Client: The target is a nucleotidyltransferase domain protein from the Terrabacteria group: MKGGVFMVYSISDLKNLIIPIIKKYKAENAILFGSHARNQATSDSDIDLIVIGGNTFDPTDIFAIAEDLYEQSGKKVDVYEINEINENTPLYFSIMKEGIRLE

The starting antibody Fv, numbered sequentially along each chain, is: VH: EVQLVESGAEVKKPGSSVKVSCKASGGSFSRHEMSWVRQAPGQGLEWMGKILIFFRRIRYAQKFQGRVTITADESTSTAYMELSSLRSEDTAVYYCARLERGTESLYMDYWGQGTTVTVSS VL: QSALTQPASVSGSLGQSVTISCTGTSSDVGNLYNVSWYQQHPGKAPNLMIYDTNRASGVSNRFSGSKSGNTASLTISGLQAEDEADYYCSSLTRNLQWVFGGGTKLTVL

The predicted pose of the binder on its target:
Amino acid sequence: MKGGVFMVYSISDLKNLIIPIIKKYKAENAILFGSHARNQATSDSDIDLIVIGGNTFDPTDIFAIAEDLYEQSGKKVDVYEINEINENTPLYFSIMKEGIRLE
Amino acid sequence: EVQLVESGAEVKKPGSSVKVSCKASGGSFSRHEMSWVRQAPGQGLEWMGKILIFFRRIRYAQKFQGRVTITADESTSTAYMELSSLRSEDTAVYYCARLERGTESLYMDYWGQGTTVTVSS
Amino acid sequence: QSALTQPASVSGSLGQSVTISCTGTSSDVGNLYNVSWYQQHPGKAPNLMIYDTNRASGVSNRFSGSKSGNTASLTISGLQAEDEADYYCSSLTRNLQWVFGGGTKLTVL
Repeated sequence: MKGGVFMVYSISDLKNLIIPIIKKYKAENAILFGSHARNQATSDSDIDLIVIGGNTFDPTDIFAIAEDLYEQSGKKVDVYEINEINENTPLYFSIMKEGIRLE
Repeated sequence: EVQLVESGAEVKKPGSSVKVSCKASGGSFSRHEMSWVRQAPGQGLEWMGKILIFFRRIRYAQKFQGRVTITADESTSTAYMELSSLRSEDTAVYYCARLERGTESLYMDYWGQGTTVTVSS
Repeated sequence: QSALTQPASVSGSLGQSVTISCTGTSSDVGNLYNVSWYQQHPGKAPNLMIYDTNRASGVSNRFSGSKSGNTASLTISGLQAEDEADYYCSSLTRNLQWVFGGGTKLTVL
């Protein structure tokens, strides 16, 4: 394949991919974290995503969101719901420092 | 430099509500947590709750659950605390305090000047 | 009763050292997660002095913090008149509740 499409999404590409899908499941917002948020992603990097669901969101829909994102992107997406993030842990602090809120 | 400026003193009647504002400047408002702490006359410090602004999450102290509402407006860098069903024992100075991060820790590095709320019949 | 116990008052002479203790009294704060110390002069907002065992920016090296088990300590050496204030410890519980000790009034003799 001549000069083929890289599997490393820009932040703009990720917004265009993710926002319609989380809205389909009535989530309010999402936070990108991990290598894509640090601008260190490679073609092998998973997409790490926190869904801010809100009042009408069913937290079990994170699995459907992950499946839809895989179907559309070909990349594994690790999807968490905001209430799974424990405060005052190393993960929490890294997301506070480097996370990108998509909306 | 970081500053937290609170709204002015208030005198309220029992059964009413008060809403205190805390405007932040000189820092990244959305990337911090904001706590509310009160101090009754001659008493110690009492934590009321906090907002995790970036995550849009709120934690209330058990004592105040159901009477306190904490919000933030990112467009104006302002946090709010509203206390309802006021009683005379709610007479206190109300502080906002910014939570900052060390290595795996949080601490209140900047405080507002305090808002005096007096509840009297 | 606070989950953190401090002595109500301590005193020391100019130039001496004092230590203020802060002891966890329940399983929720037993090993004192996230300990910090605040100084409050009359009519003023609290000021951060110590977080864990670190001095806050601009705090004199006369102030030091330590922790062993369920007790944290604030030590002030070379006491000066300006050190006369109320001192509060704080900690985070396992249920993510911030608690303050009852406060210690330091008198400089």

Consultant: Every structure and outcome here comes from prediction rather than measurement.

Client: What does R to H at position 59 of VH do?

Consultant: It is predicted to be damaging. VH R59 lies against target E87 and forms a salt bridge with it. The histidine cannot be placed reliably, but being shorter and mostly neutral, it probably gives up that pairing.

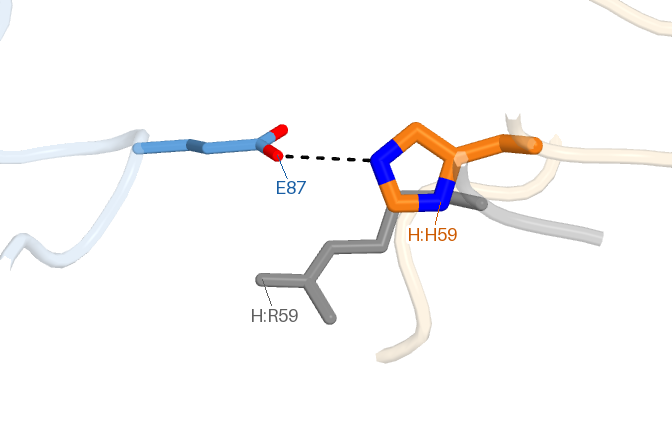
R to H at VH position 59 beside target E87, with the old side chain gray, the new one orange and the target blue. Throughout, dashed lines are the polar contacts of just the one model drawn; only those that persist from model to model count as bonds in the text.

Client: And E to W at position 33 of VH?

Consultant: That scores below the parent sequence, meaning the best design so far. VH E33 sits near the like charge of target E87, but also hydrogen-bonds to target Y92. Losing that bond or adding bulk may outweigh any relief from repulsion, though the new pose is uncertain.

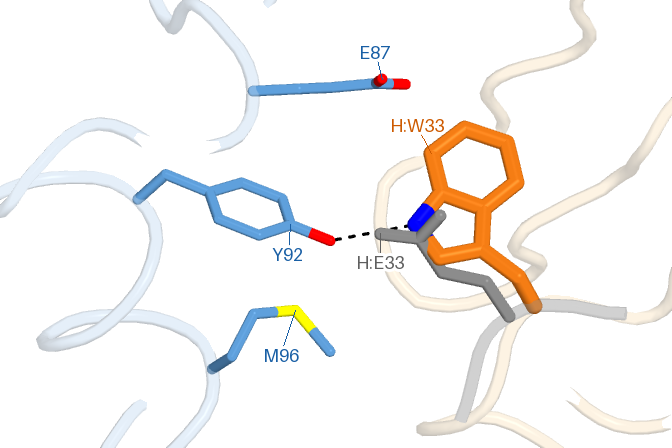
E to W at VH position 33, with target E87, Y92 and M96.

Client: What about F to K at position 54 with F to Y at position 55, both in VH?

Consultant: The variant is a poorer predicted binder. Together the phenylalanines cover a largely hydrophobic target patch including I31, I82, Y92, I95, M96 and I100. A charge and a hydroxyl plausibly suit it less well, but there is no dependable pose, and neither mutation can be singled out.

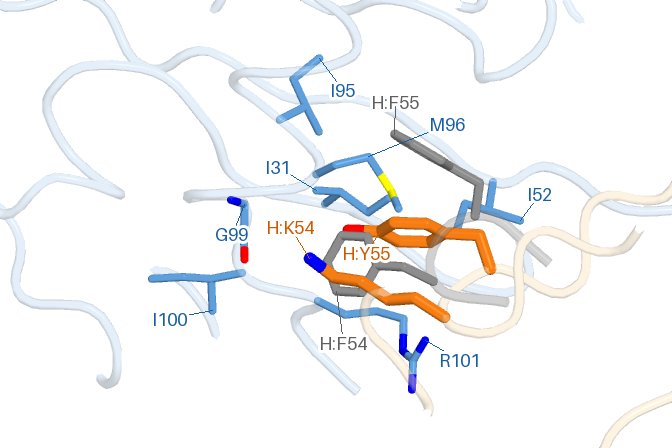
VH F to K at position 54 and F to Y at position 55, overlaid on the parent pose, with target I31, I95, M96 and R101.

Client: Suppose VH takes R to E at position 31 and F to H at position 55?

Consultant: This step scores below the parent sequence. VH R31 hydrogen-bonds to the backbone of target M96 and G99, a donor role glutamate cannot fill. Histidine is also more polar than VH F55, which rests on the hydrophobic patch. Either could matter, and the new contacts are unresolved.

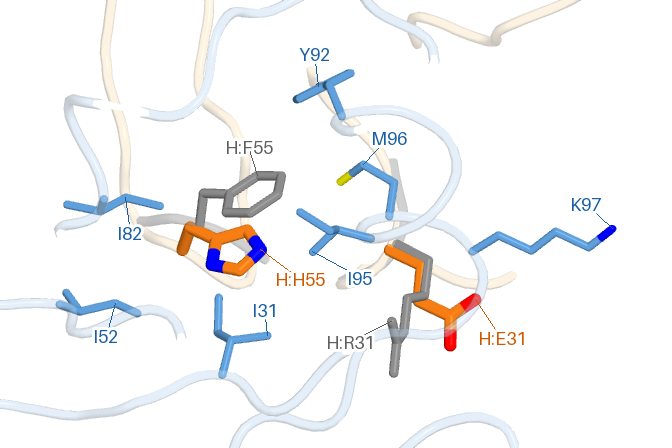
VH R to E at position 31 and F to H at position 55, overlaid on the parent pose, with target I31, I82, Y92 and M96.

Client: How does R to P at position 57 of VH fare?

Consultant: Proline is predicted to be damaging. VH R57 leans on target I82. With no trustworthy pose, I can only suggest that proline's constrained backbone distorts CDR-H2, the loop carrying both phenylalanines.

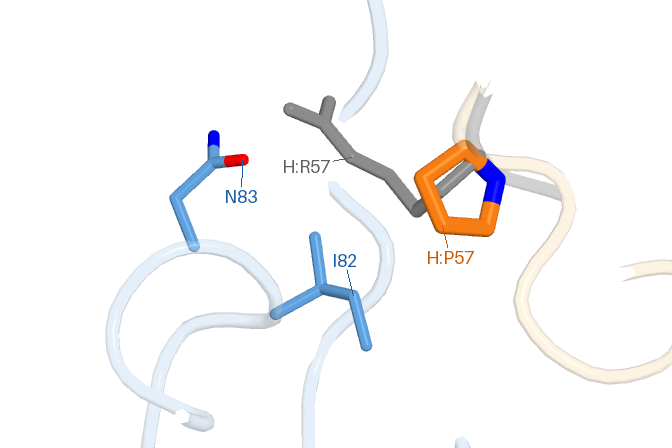
R to P at VH position 57, overlaid on the parent pose, with target I82 and N83.

Client: What of E to R at position 33 plus L to F at position 106 in VH?

Consultant: They make a poorer predicted binder. In the parent sequence, VH E33 bonds to target Y92 and VH L106 touches target F93. Arginine might seem a natural partner for target E87, but both replacements are larger and may crowd the interface. Their placement is unclear.

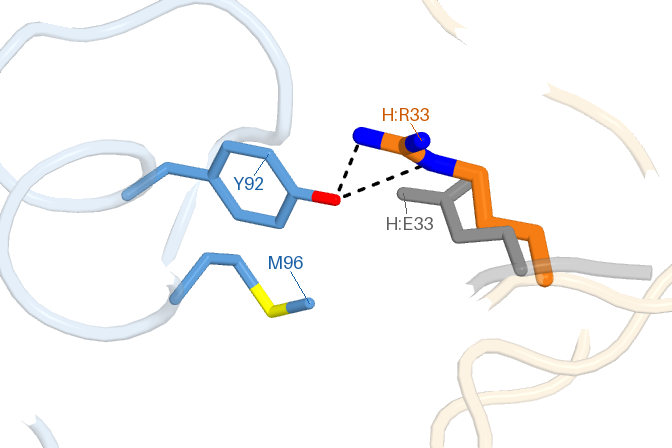
E to R at VH position 33, with target Y92 and M96.

Client: And VH L to R at position 52 with R to S at position 57?

Consultant: The pair scores below the parent sequence. VH L52 nestles against target E87 and Y92, where a long, charged side chain may fit badly, and serine may not reach target I82. Both ideas are inferences, as the variant has no settled pose.

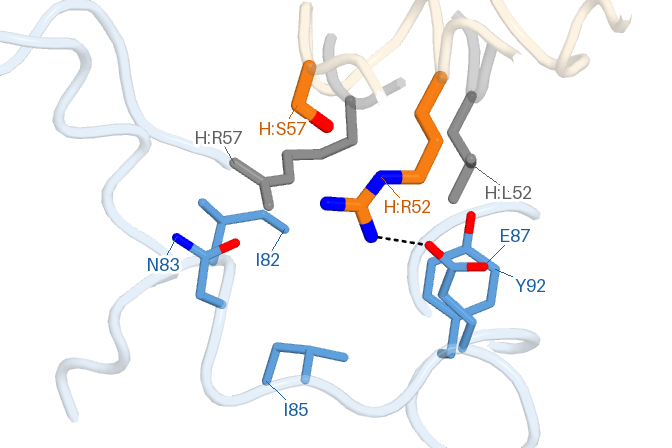
VH L to R at position 52 and R to S at position 57, with target I82, E87 and Y92.

Client: What happens with R to Y at position 59 and L to W at position 106 of VH?

Consultant: This step is predicted to be damaging. Tyrosine cannot reproduce the salt bridge to target E87, and tryptophan needs more room than leucine beside target F93. The structure is too uncertain to confirm either explanation.

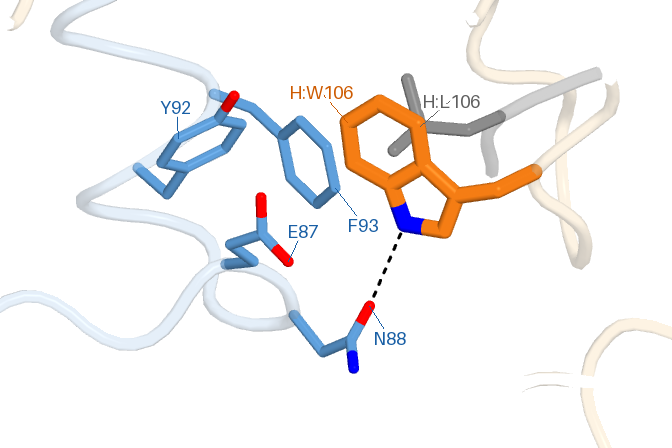
L to W at VH position 106, with target E87, N88, Y92 and F93.

Client: How about R to K at position 57 of VH?

Consultant: It is predicted to be tolerated, scoring about level, so the starting design remains the parent sequence. Lysine keeps the charge and a long flexible chain, though whether it still meets target I82 is unresolved.

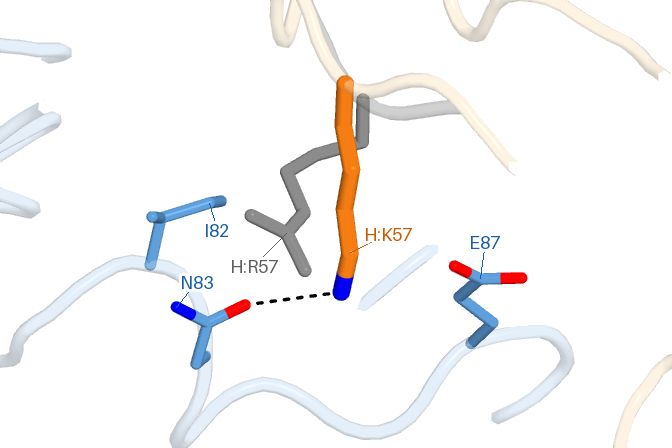
R to K at VH position 57, with target I82, N83 and E87.

Client: And G to I at position 102 of VH?

Consultant: This scores far above the parent sequence and is carried forward. The contacts do not explain it: neither residue touches the target consistently at this step, and VH R57 loses its contact with target I82. Replacing a flexible glycine might steady CDR-H3, but that is conjecture.

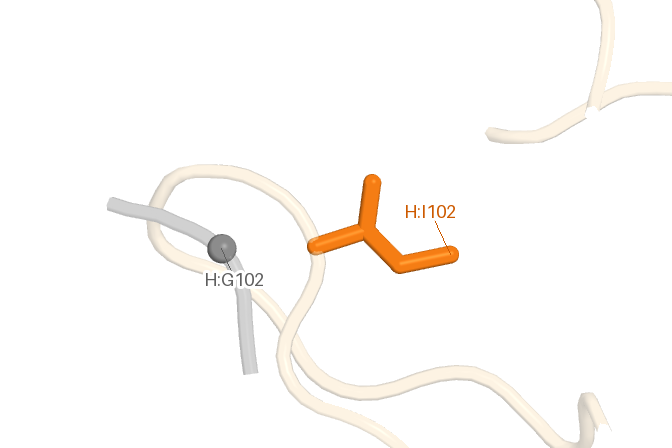
G to I at VH position 102, with no target residue near enough to draw.

Client: What follows from L to I at position 52 and R to P at position 101 in VH?

Consultant: The result is a better predicted binder, and both mutations join the parent sequence. VH I52 keeps leucine's contacts with target E87 and Y92 and adds M96. Where VH R101 met only target F93, proline lies against Y92, F93 and M96. Elsewhere, VH F55 gains target I85 and VH E104 gains target F93. Broader nonpolar contact with the target helix probably helps, though the credit belongs to the pair.

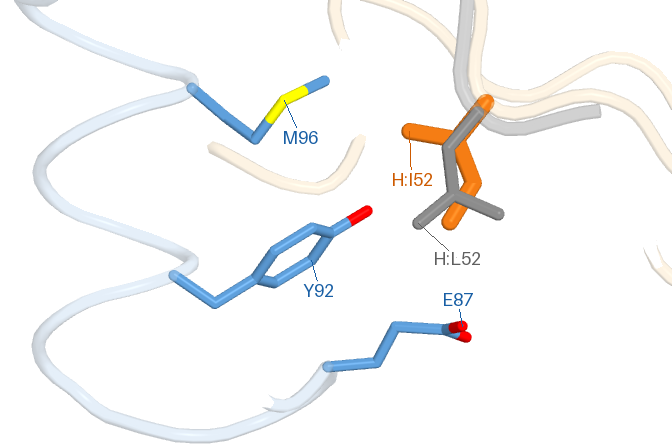
L to I at VH position 52, with target E87, Y92 and M96.

Client: What about F to Y at position 54 of VH?

Consultant: It scores below the parent sequence. Tyrosine keeps most of phenylalanine's contacts and adds hydrogen bonds to the backbone of target G99 and R101, but loses target I100. The new bonds may not repay the lost packing and the cost of stripping water from the hydroxyl.

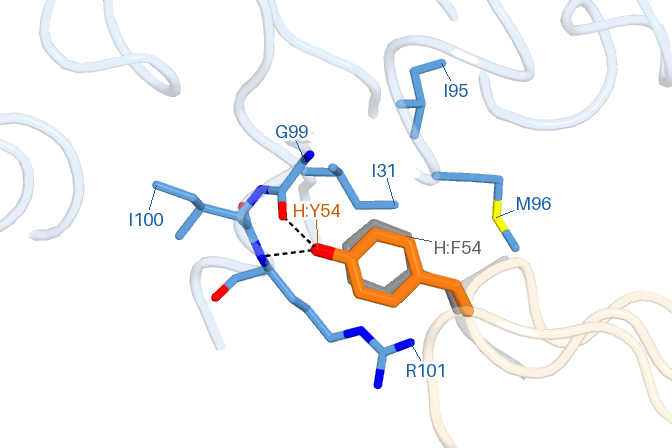
F to Y at VH position 54, with target I31, M96, G99, I100 and R101.

Client: And R to K at position 31 of VH with A to P at position 56 of VL?

Consultant: They are predicted to be tolerated, with no clear gain, and are not kept. Lysine preserves the hydrogen bonds to the backbone of target M96 and G99 and also rests against M96. VL position 56 has no stable target contact either way. VL N34 and L92 pick up target N88, while VL L96 lets go of target E87.

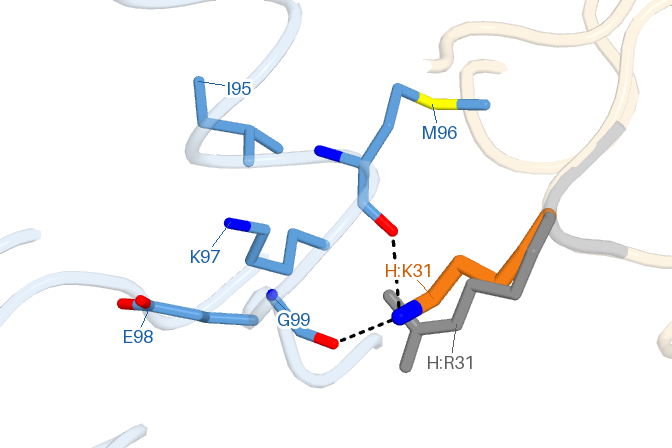
R to K at VH position 31, with target I95 through G99.

Client: How do R to L at position 57 and L to V at position 106 of VH compare?

Consultant: Together they are predicted to be advantageous, and both enter the parent sequence. Going into this step, VH R57 bonds to the backbone of target I82 and I85 and pairs with target E87, whereas leucine only grazes target N83. VH V106 retains target N88 and F93. VH E104 gains a salt bridge to target K97, while VH I52 loses target M96. With so much surrendered, the contacts do not readily explain the gain.

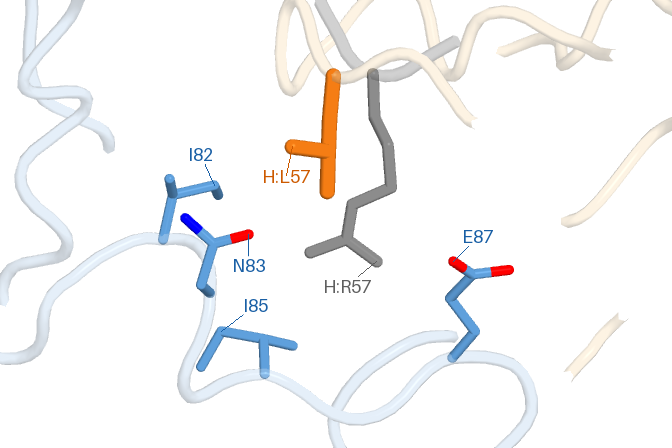
R to L at VH position 57, with target I82, N83, I85 and E87.

Client: What does E to W at position 104 of VH do?

Consultant: It scores about level with the parent sequence and is not adopted. Tryptophan keeps target F93 but trades the salt bridge and packing with K97 for contact with P90. VH I52 regains target M96, while VH P101 loses target Y92 and M96, and VH I102 loses target K97. The gains and losses may cancel.

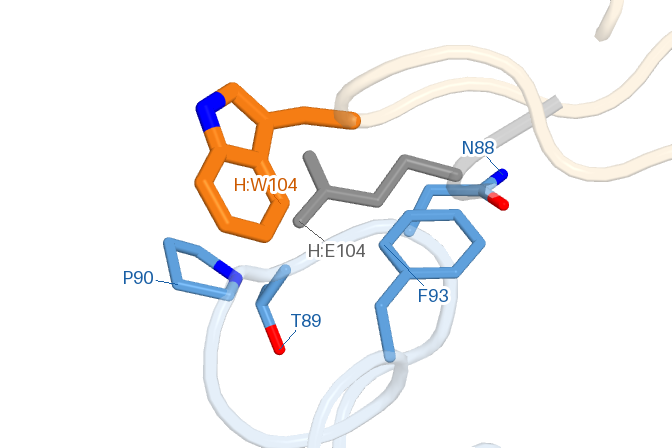
E to W at VH position 104, the old binder overlaid on the new pose, with target N88, T89, P90 and F93.

Client: And L to Q at position 57 with V to W at position 106 in VH?

Consultant: That is a poorer predicted binder. Glutamine meets target I82, where leucine skimmed N83. Tryptophan keeps target F93 and exchanges N88 for Y92 and M96, the two contacts VH P101 now loses. VH I102 also parts from target K97. The large ring may displace its own loop, though this step does not separate the mutations.

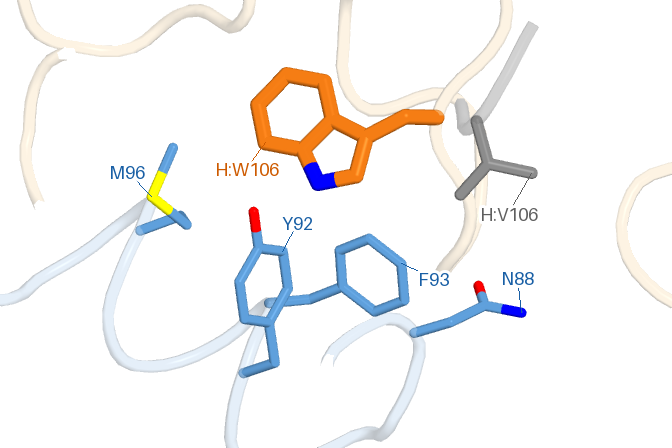
V to W at VH position 106, with target N88, Y92, F93 and M96.

Client: Which design comes out best overall?

Consultant: The one carrying VH I52, L57, P101, I102 and V106, with VL unchanged. It scores far above the start, and its interface is predicted with confidence: VH: EVQLVESGAEVKKPGSSVKVSCKASGGSFSRHEMSWVRQAPGQGLEWMGKIIIFFRLIRYAQKFQGRVTITADESTSTAYMELSSLRSEDTAVYYCARLEPITESVYMDYWGQGTTVTVSS VL: QSALTQPASVSGSLGQSVTISCTGTSSDVGNLYNVSWYQQHPGKAPNLMIYDTNRASGVSNRFSGSKSGNTASLTISGLQAEDEADYYCSSLTRNLQWVFGGGTKLTVL

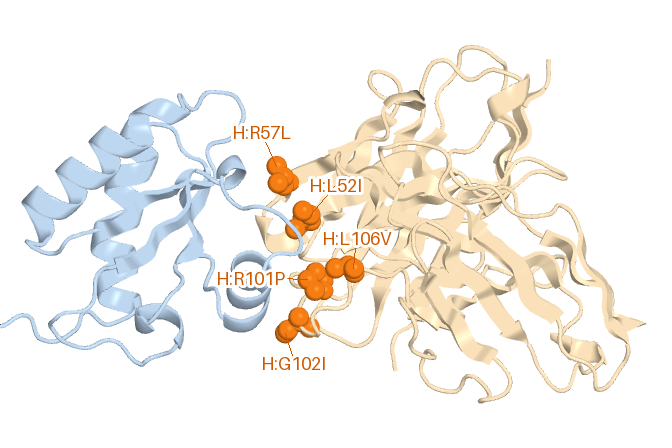
The final complex, with the target pale blue, the binder pale orange and side chains that differ from the start as orange spheres.

Client: So what does this target want from a binder?

Consultant: The predictions favor a nonpolar core with polar partners around it. VH F54 and F55 cover the patch around target I31 and M96, while compact VH I52, P101 and V106 fit around target Y92 and F93. Isoleucine in place of glycine at VH position 102 is the only gain traced to a single mutation. Leucine suits VH position 57, at least alongside VH V106.

Around that core, VH K50 and R59 pair with target E87, and VH E74 with target R101. VH E104 pairs with target K97, although tryptophan is tolerated in its place. VH E33 bonds to target Y92, and either arginine or lysine at VH position 31 can donate hydrogen bonds to the target backbone.

In VH, the predictions disfavor histidine at 59, tryptophan at 33, proline at 57 and even an added hydroxyl at 54. More polar residues at 55, arginine at 33 or 52, glutamate at 31 and aromatic rings at 106 also look unfavorable, though that evidence comes only from paired mutations.